# Antibody Fv design review: 2-dehydropantoate 2-reductase

The target was 2-dehydropantoate 2-reductase from Eubacteriales, possibly a single domain: MKILVYGAGVLGCNLARNLLLAGKNVTLLARGNWAAEIRRNGLRIKDKFSLRTSVSRIPVVTELAPDAMYDVIFVVLRYTQLDSALDTLRANRTKNIVFVGNNVQAIPRT

Starting Fv, numbered sequentially along each chain: VH: QVQLQQPGAELVKPGASVKVSCKASGYDFTREIIYWVKQRPGQGLEWIGRIYPLNGWTNYNQKFKGKATLTVDKSSSTAYMQLSSLTSEDSAVYYCAIGNRDIPRVLAYWGQGTSVTVSS VL: DIVMTQSQKFMSTSVGDRVSVTCKASQNIGNDLAWYQQKPGQSPKALIYSASNRFSGVPDRFTGSGSGTDFTLTISNVQSEDLAEYFCQQYYDTPFTFGAGTKLELK

Modelled complex:
Amino acid sequence: MKILVYGAGVLGCNLARNLLLAGKNVTLLARGNWAAEIRRNGLRIKDKFSLRTSVSRIPVVTELAPDAMYDVIFVVLRYTQLDSALDTLRANRTKNIVFVGNNVQAIPRT
Amino acid sequence: QVQLQQPGAELVKPGASVKVSCKASGYDFTREIIYWVKQRPGQGLEWIGRIYPLNGWTNYNQKFKGKATLTVDKSSSTAYMQLSSLTSEDSAVYYCAIGNRDIPRVLAYWGQGTSVTVSS
Amino acid sequence: DIVMTQSQKFMSTSVGDRVSVTCKASQNIGNDLAWYQQKPGQSPKALIYSASNRFSGVPDRFTGSGSGTDFTLTISNVQSEDLAEYFCQQYYDTPFTFGAGTKLELK
Repeated sequence: MKILVYGAGVLGCNLARNLLLAGKNVTLLARGNWAAEIRRNGLRIKDKFSLRTSVSRIPVVTELAPDAMYDVIFVVLRYTQLDSALDTLRANRTKNIVFVGNNVQAIPRT
Repeated sequence: QVQLQQPGAELVKPGASVKVSCKASGYDFTREIIYWVKQRPGQGLEWIGRIYPLNGWTNYNQKFKGKATLTVDKSSSTAYMQLSSLTSEDSAVYYCAIGNRDIPRVLAYWGQGTSVTVSS
Repeated sequence: DIVMTQSQKFMSTSVGDRVSVTCKASQNIGNDLAWYQQKPGQSPKALIYSASNRFSGVPDRFTGSGSGTDFTLTISNVQSEDLAEYFCQQYYDTPFTFGAGTKLELK
């Protein structure tokens, strides 16, 4: 089962880390310097209770290619970012797209 | 029936450019990514890049950045690959190809190939 | 770049034999591997996707196996029309890369 987490904010990074720890095949979509940081140093999340930083090696992509195939995409974006991503999501052929956060938007046509 | 039509041969001089065409038919041209592949005689295949005709999105093998430029003309259902600053190392057969609906990254339909010869 | 290694450039076989073409990836690519057949003067033809799934119209004697880094294309009951060059390709990460090919010849 191939999973994409679309969005590398706080919620997206935590979701991706938790999926990775559960043994899932997960890729994180991140952009700019944040993507470079994760590729170089891993996905670093500070545990509030232990004060330790977890470091996870995770594949990172900087865009969703139209020919990329996932079994599910978790869209973890603020509502202000979602409209700009819809054309990209519609261009991709992944059938199972789950919107995480505020509200479920229209499901891309299959 | 899916078809990708390419010219058979192009003879070009060193330092010039060439634009290889790929005319598509038998499917919705805007909905399939077009891939370009280089094959030198007796050697393996090299992936050059891909273009999504719907929106013009491209992605290149870093080895071919600055060498190859991919474009489409949606009105004629034709994809183009331009090779610039030609040298003898650019002499090869060049293919355009597309995937199928279920596995777009696996090249199910291929053009006949264009033999580009860079004369010295 | 992910390097795809086909260690045998040539393989000799006879009609009716079983032959295996190997392909090794320089890193784990899961099942994101395809096999292609190319006959002289022709474009490549896709045979196998996802390491083990045959395309429609590909004879049962073509079997793909393996995952991760080690992959095999097996041709059972080789026929004269199977004389061709065989390439593996990974599509896990860009650039998508091909093996150098294995040419199958009759003894």

All structures and outcomes here are computed predictions, and none was confirmed by experiment.

## The heavy loops and target Asp67

The first candidate combined heavy I33L, Y35V and Y52K with light F96L, and predicted binding was greatly reduced. Heavy Ile33 and Tyr52 had rested against target Pro66, while heavy Tyr35 hydrogen-bonded to target Asp67, which light Phe96 only grazed. Valine cannot make that bond, but no reliable pose emerged to show what mattered.

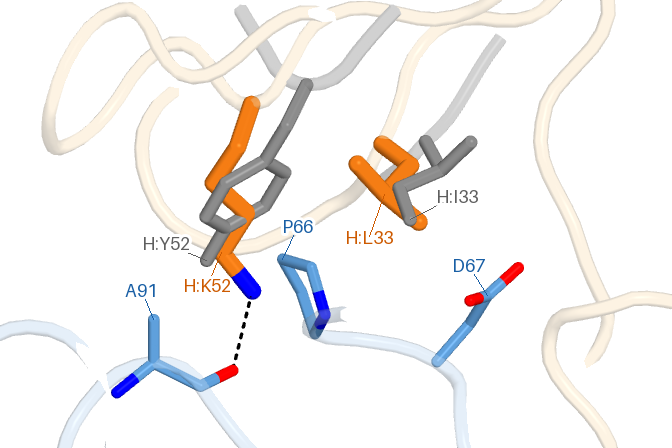
Heavy I33L and Y52K near target Pro66, Asp67 and Ala91, with old side chains gray, new ones orange and target residues blue. In every panel, a dashed line is a polar contact in that particular model; the text goes by what most predictions agree on, which may be fewer bonds.

Heavy R50S, Y52G and N100D with light D32N were predicted to be very harmful. The set removed the salt bridges from heavy Arg50 to target Asp67 and from light Asp32 to target Lys2, along with the ring against Pro66. These losses may explain why the complex could no longer be modelled confidently.

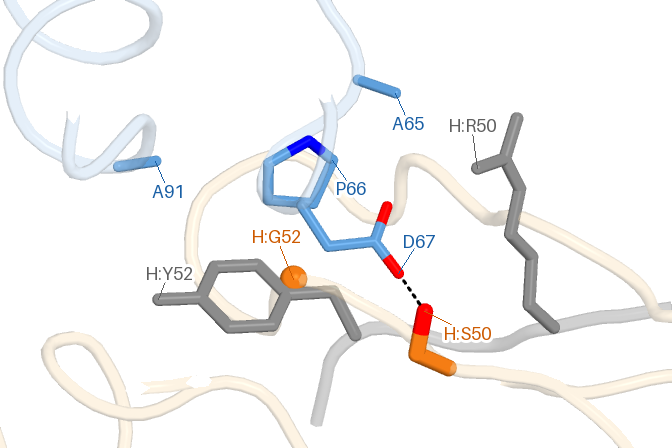
Heavy R50S and Y52G beside target Ala65, Pro66, Asp67 and Ala91.

With heavy Y35T and R105I plus light D32M and Y92F, predicted affinity was far lower. Heavy Arg105 in CDR-H3 had held target Asp67 through a salt bridge and a bond to its backbone, neither possible for an isoleucine side chain. Heavy Tyr35 and light Asp32 were replaced too, and the pose was uncertain.

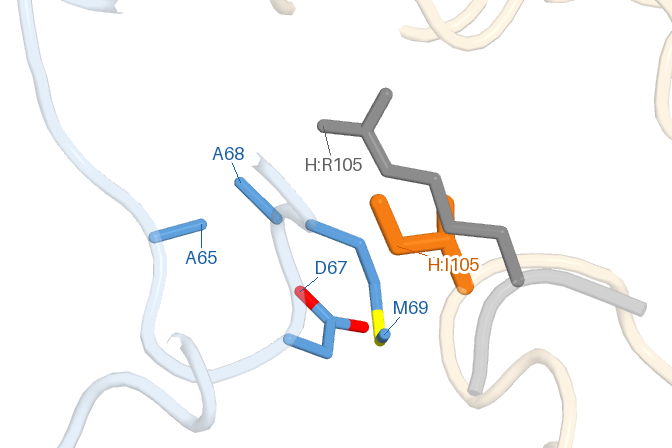
Heavy R105I beside target Ala65, Asp67, Ala68 and Met69.

## The light loops and CDR-H2

Light N28L and N31Y left predicted binding essentially unchanged, and the starting design remained the incumbent. Neither CDR-L1 position engaged the target consistently, before or after.

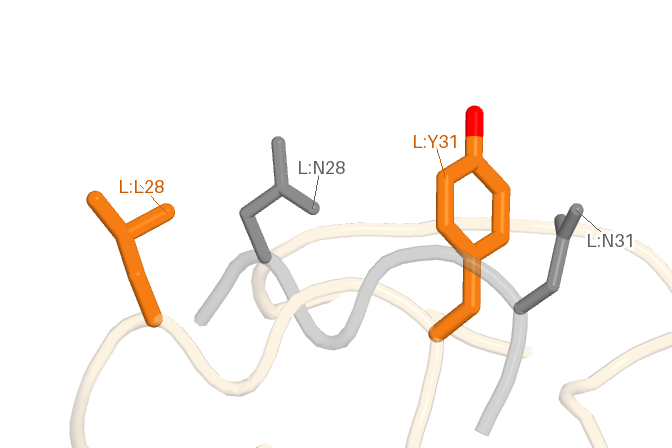
Light N28L and N31Y, with no target residue near enough to draw.

The modelled interaction got much weaker with heavy I33M, Y35F, Y52R and W57Y. Phenylalanine lacks the hydroxyl that heavy Tyr35 offered target Asp67, and heavy Trp57 had covered target Glu63, Ala65 and Pro66. Without a dependable pose, the cause stayed open.

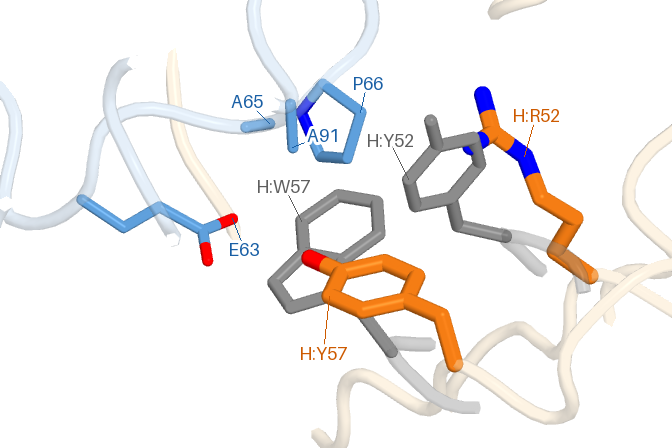
Heavy W57Y and Y52R near target Glu63, Ala65, Pro66 and Ala91.

Light Y92L and D93E improved predicted binding, and this candidate became the incumbent. In CDR-L3, Tyr92 had only brushed target Pro59, and Asp93 had no lasting partner. Leu92 now nestled against target Pro59 and Val61, while Glu93 formed a salt bridge with target Arg39 and hydrogen-bonded to Thr62. Glutamate's extra reach and leucine's nonpolar fit could both have contributed. Elsewhere, light Asn28 came to rest on target Pro59, and heavy Tyr52 left target Ala91.

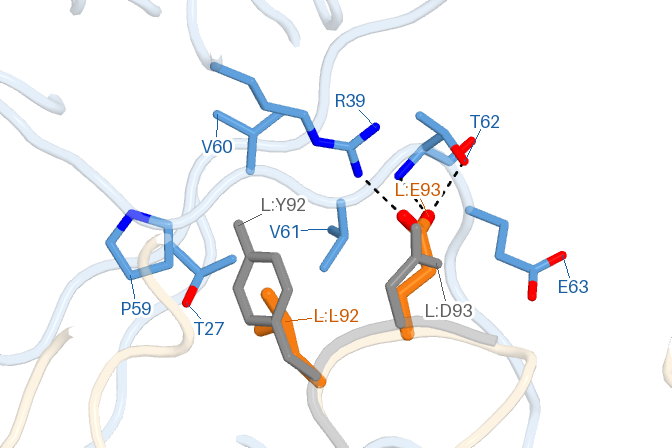
Light D93E and Y92L with target Thr27, Arg39 and Pro59 through Glu63, the old binder laid onto the new pose.

Heavy R50Y and Y52W with light D32R and F96E lowered predicted affinity. The Fv docked differently, with heavy Tyr50 bonded to target Asp83 and heavy Trp52 against a largely nonpolar patch including target Leu86, Ile97 and Phe99. That apparently did not repay the salt bridges lost by heavy Arg50 and light Asp32.

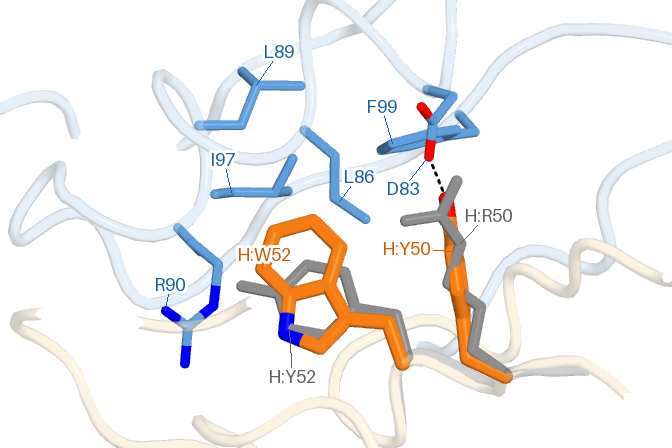
Heavy Y52W and R50Y with target Asp83, Leu86, Leu89, Arg90, Ile97 and Phe99, the old binder laid onto the new pose.

Light N28L, now alone, was predicted to be helpful and joined the incumbent. Asparagine had touched just target Pro59, whereas leucine lay along Arg57, Ile58 and Pro59, a stretch offering nonpolar surface. The same mutation had shown no benefit alongside N31Y, probably because position 28 sat firmly against the target only after CDR-L3 changed.

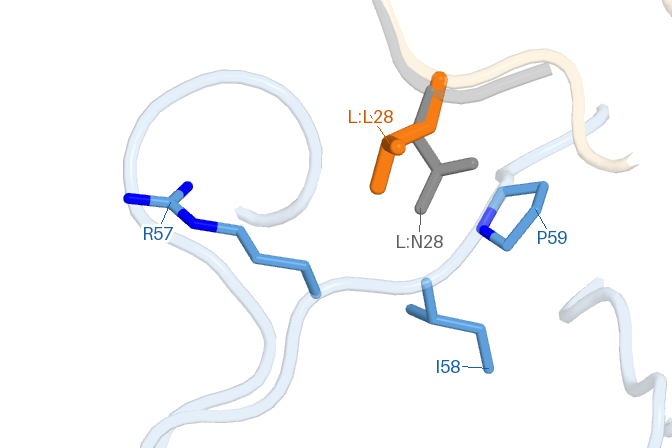
Light N28L beside target Arg57, Ile58 and Pro59.

The modelled interaction got stronger with heavy Y52L, G56D and D102R plus light N31Y, and all four were carried forward. Light Tyr31 leaned on target Asn25, which the smaller asparagine had scarcely reached. Heavy Leu52 gave up steady contact with target Pro66, heavy 56 stayed clear, and heavy 102 still only skimmed target Met69. The tyrosine was a plausible contributor, though its effect was not isolated.

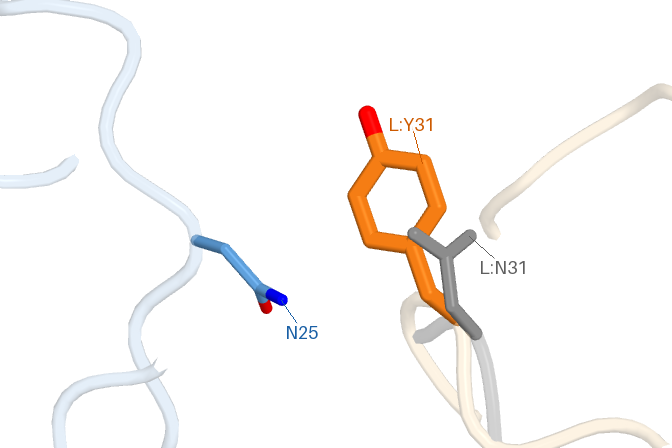
Light N31Y beside target Asn25.

## CDR-H3 and the surrounding loops

Heavy R105T reduced predicted binding. Threonine still touched target Asp67 but lost arginine's salt bridge and its contact with target Ala68, while heavy Arg50 and Trp57 also shed some packing. This short, branched side chain probably could not reach far enough to make a polar bond.

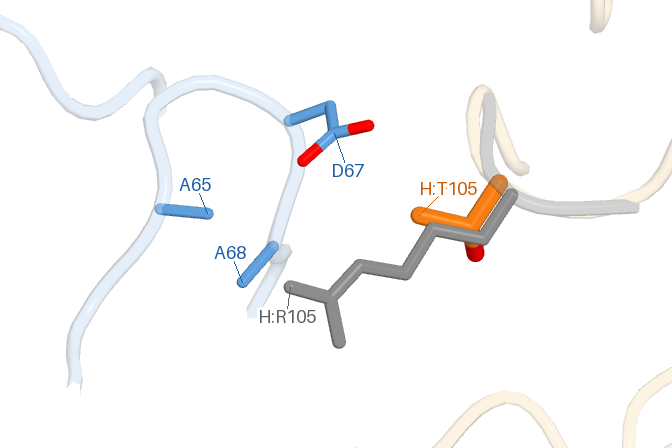
Heavy R105T near target Ala65, Asp67 and Ala68.

Predicted affinity was higher with heavy R31P, I33V and R105Q plus light T94S, giving a new incumbent. Heavy Gln105 traded the salt bridge for a hydrogen bond to target Asp67 and, unlike threonine, kept contact with Ala68, suggesting that reach and polarity mattered more than charge. Heavy Val33 stayed on Asp67, and heavy 31 and light 94 remained peripheral. Heavy Leu52 settled onto target Pro66, and heavy Pro104 exchanged target Asp67 for Arg93. No single mutation could be credited.

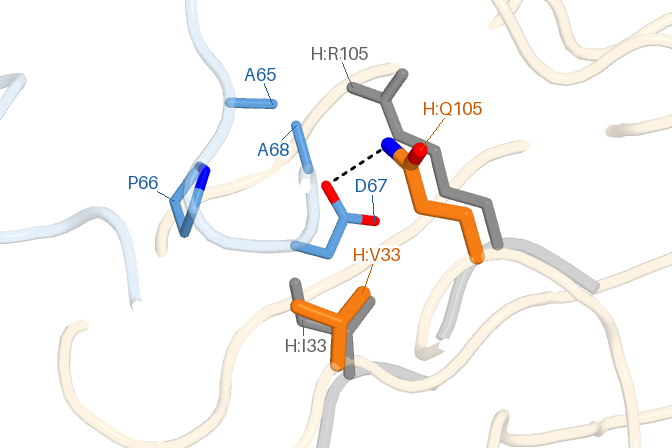
Heavy R105Q and I33V beside target Ala65, Pro66, Asp67 and Ala68.

Heavy W57M and R101I with light L28R and Y91D sharply reduced predicted binding. The set removed the tryptophan covering target Ala65 and Pro66 and put a positive charge at light 28, where leucine had lain beside target Arg57. Either could have hurt, but no trustworthy pose was found.

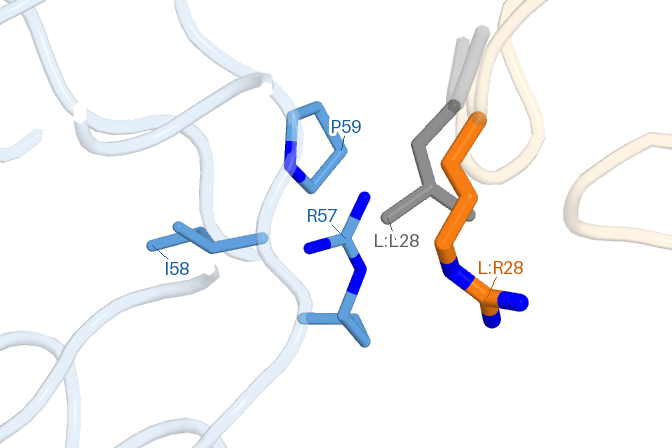
Light L28R with target Arg57, Ile58 and Pro59, the variant laid onto the earlier design's pose.

Heavy W57F and R102E were predicted to be harmless but brought no gain, so the incumbent stood. Phenylalanine lost target Ala65 while keeping Pro66, so a smaller ring seemed adequate here. Heavy 102 hardly met target Met69 with either charge.

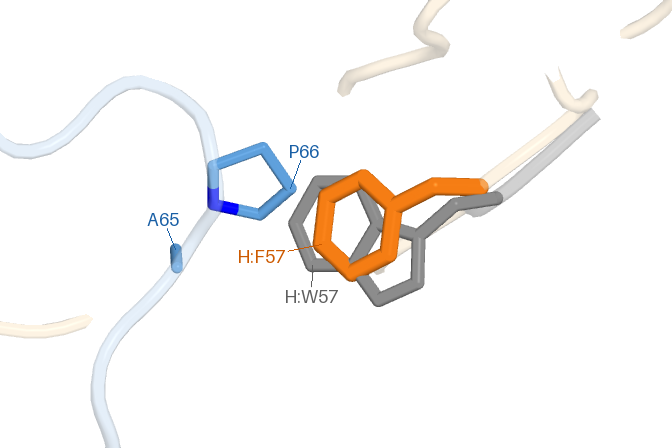
Heavy W57F beside target Ala65 and Pro66.

Heavy R101I with light L28E, D32G and L92H made the modelled interaction far weaker. The pose shifted and all three light positions disengaged, losing the leucine packing around target Pro59 and the salt bridge to target Lys2. Light Tyr31 also left target Asn25. Heavy 101 stayed marginal, so the light chain was the likelier source of the loss.

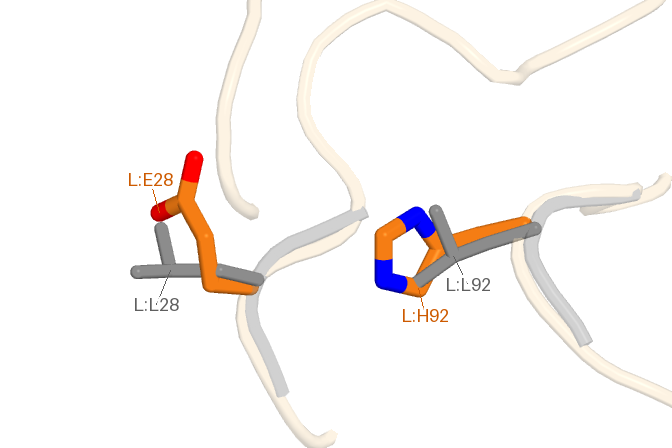
Light L28E and L92H, the old binder laid onto the new pose, with no target residue near enough to draw.

Predicted affinity was much lower with heavy N59Y, R101E, P104M and Q105D. Aspartate at heavy 105 would face the like-charged target Asp67, and heavy Pro104 had fitted against target Met69 and Arg93. Repulsion and a reshaped CDR-H3 were possible explanations, but the pose was too uncertain to tell.

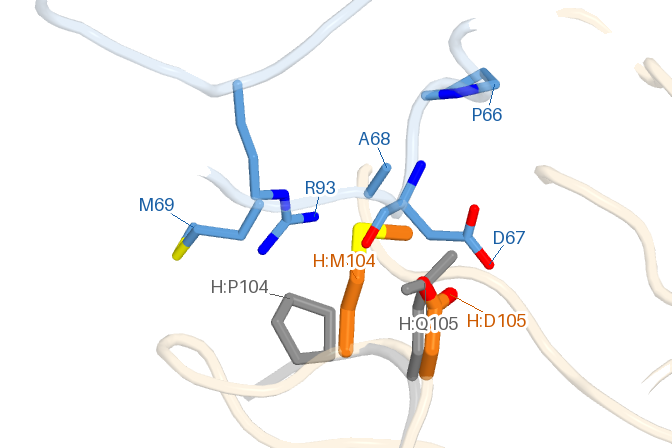
Heavy P104M and Q105D with target Pro66 through Met69 and Arg93, the variant laid onto the earlier design's pose.

## CDR-L1 and the interface rim

Light G30Y was predicted to be harmful. Glycine had barely met target Pro59, while tyrosine pressed against both Asn25 and Pro59. The added contact did not explain the result, although the loop may have needed glycine's backbone freedom.

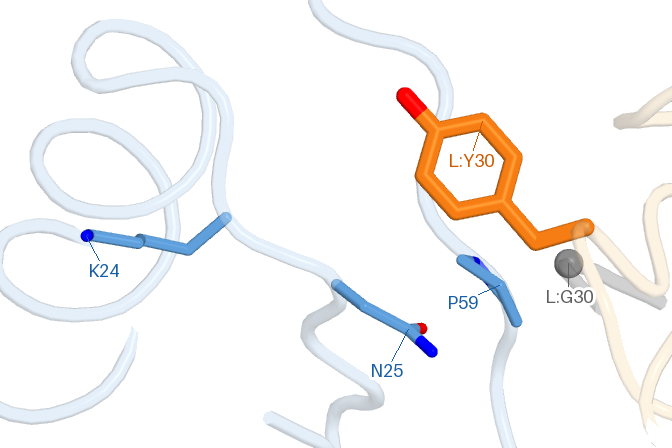
Light G30Y near target Lys24, Asn25 and Pro59.

Heavy P31H and R50H with light L28N and Y31R greatly reduced predicted binding. Histidine would poorly replace the salt bridge from heavy Arg50 to target Asp67, and both CDR-L1 packing residues were gone. No convincing pose remained to separate these effects.

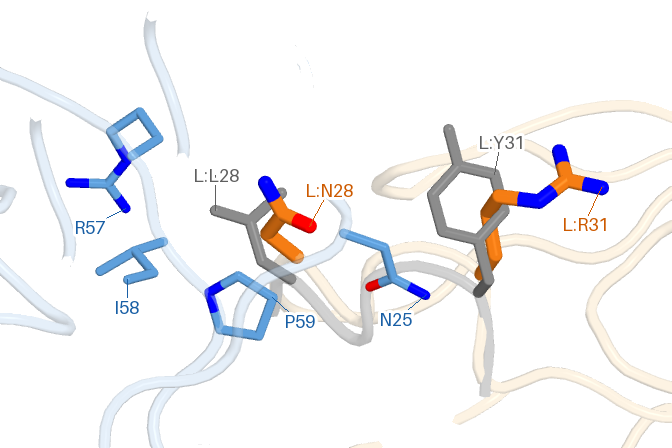
Light L28N and Y31R with target Asn25, Arg57, Ile58 and Pro59, the variant laid onto the earlier design's pose.

Heavy R101K left predicted affinity about the same and was not kept. Arginine had only fleetingly touched target Met69 and Arg93, and lysine preserved the charge and the faint Met69 contact.

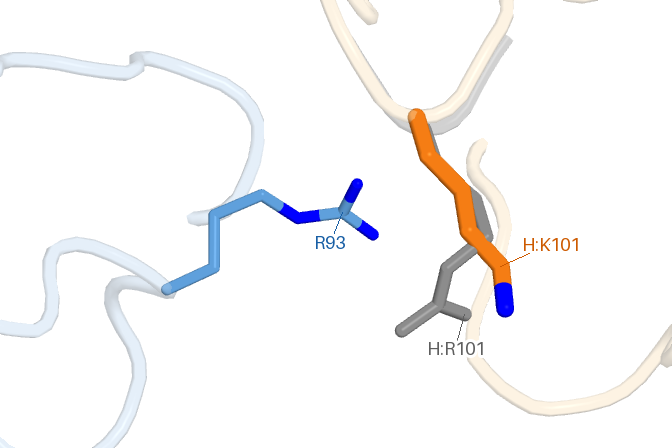
Heavy R101K near target Arg93.

## What the target wants

The best design carried heavy R31P, I33V, Y52L, G56D, D102R and R105Q with light N28L, N31Y, Y92L, D93E and T94S. Its interface was modelled confidently, and its predicted binding was far better than the starting design's.

Final sequence: VH: QVQLQQPGAELVKPGASVKVSCKASGYDFTPEVIYWVKQRPGQGLEWIGRILPLNDWTNYNQKFKGKATLTVDKSSSTAYMQLSSLTSEDSAVYYCAIGNRRIPQVLAYWGQGTSVTVSS VL: DIVMTQSQKFMSTSVGDRVSVTCKASQLIGYDLAWYQQKPGQSPKALIYSASNRFSGVPDRFTGSGSGTDFTLTISNVQSEDLAEYFCQQYLESPFTFGAGTKLELK

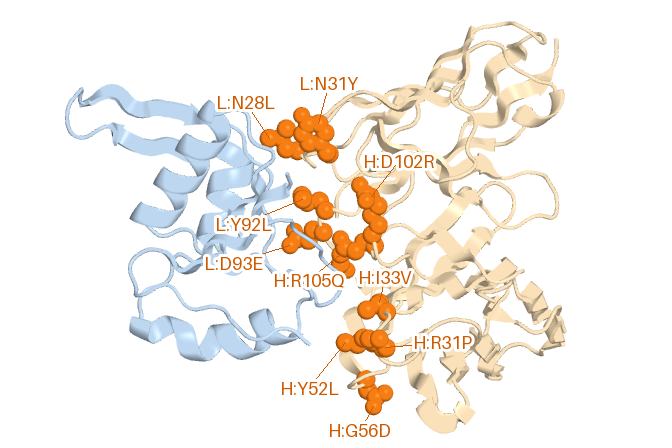
The final complex, with the target pale blue, the binder pale orange and side chains differing from the start as orange spheres.

On the heavy side, the predictions favor surrounding target Asp67 with Tyr35, Arg50 and a long hydrogen-bond donor at 105, glutamine or arginine. An aromatic ring at heavy 57 suits target Pro66, with Leu52 alongside, while heavy Glu32 and Pro104 meet target Arg93.

On the light side, they favor leucines at 28 and 92 around target Pro59, Glu93 reaching target Arg39 and Thr62, Asp32 paired with target Lys2, and Tyr31 against target Asn25. Of these, only Leu28 was introduced alone.

The predictions argue against threonine at heavy 105 and tyrosine at light 30. Replacing heavy Tyr35, heavy Arg50, light Asp32 or light Leu28 always accompanied weaker predicted binding, though only in combination with other mutations. Heavy 101 and 102 appeared to offer little, judging by the swaps that left predicted binding unchanged.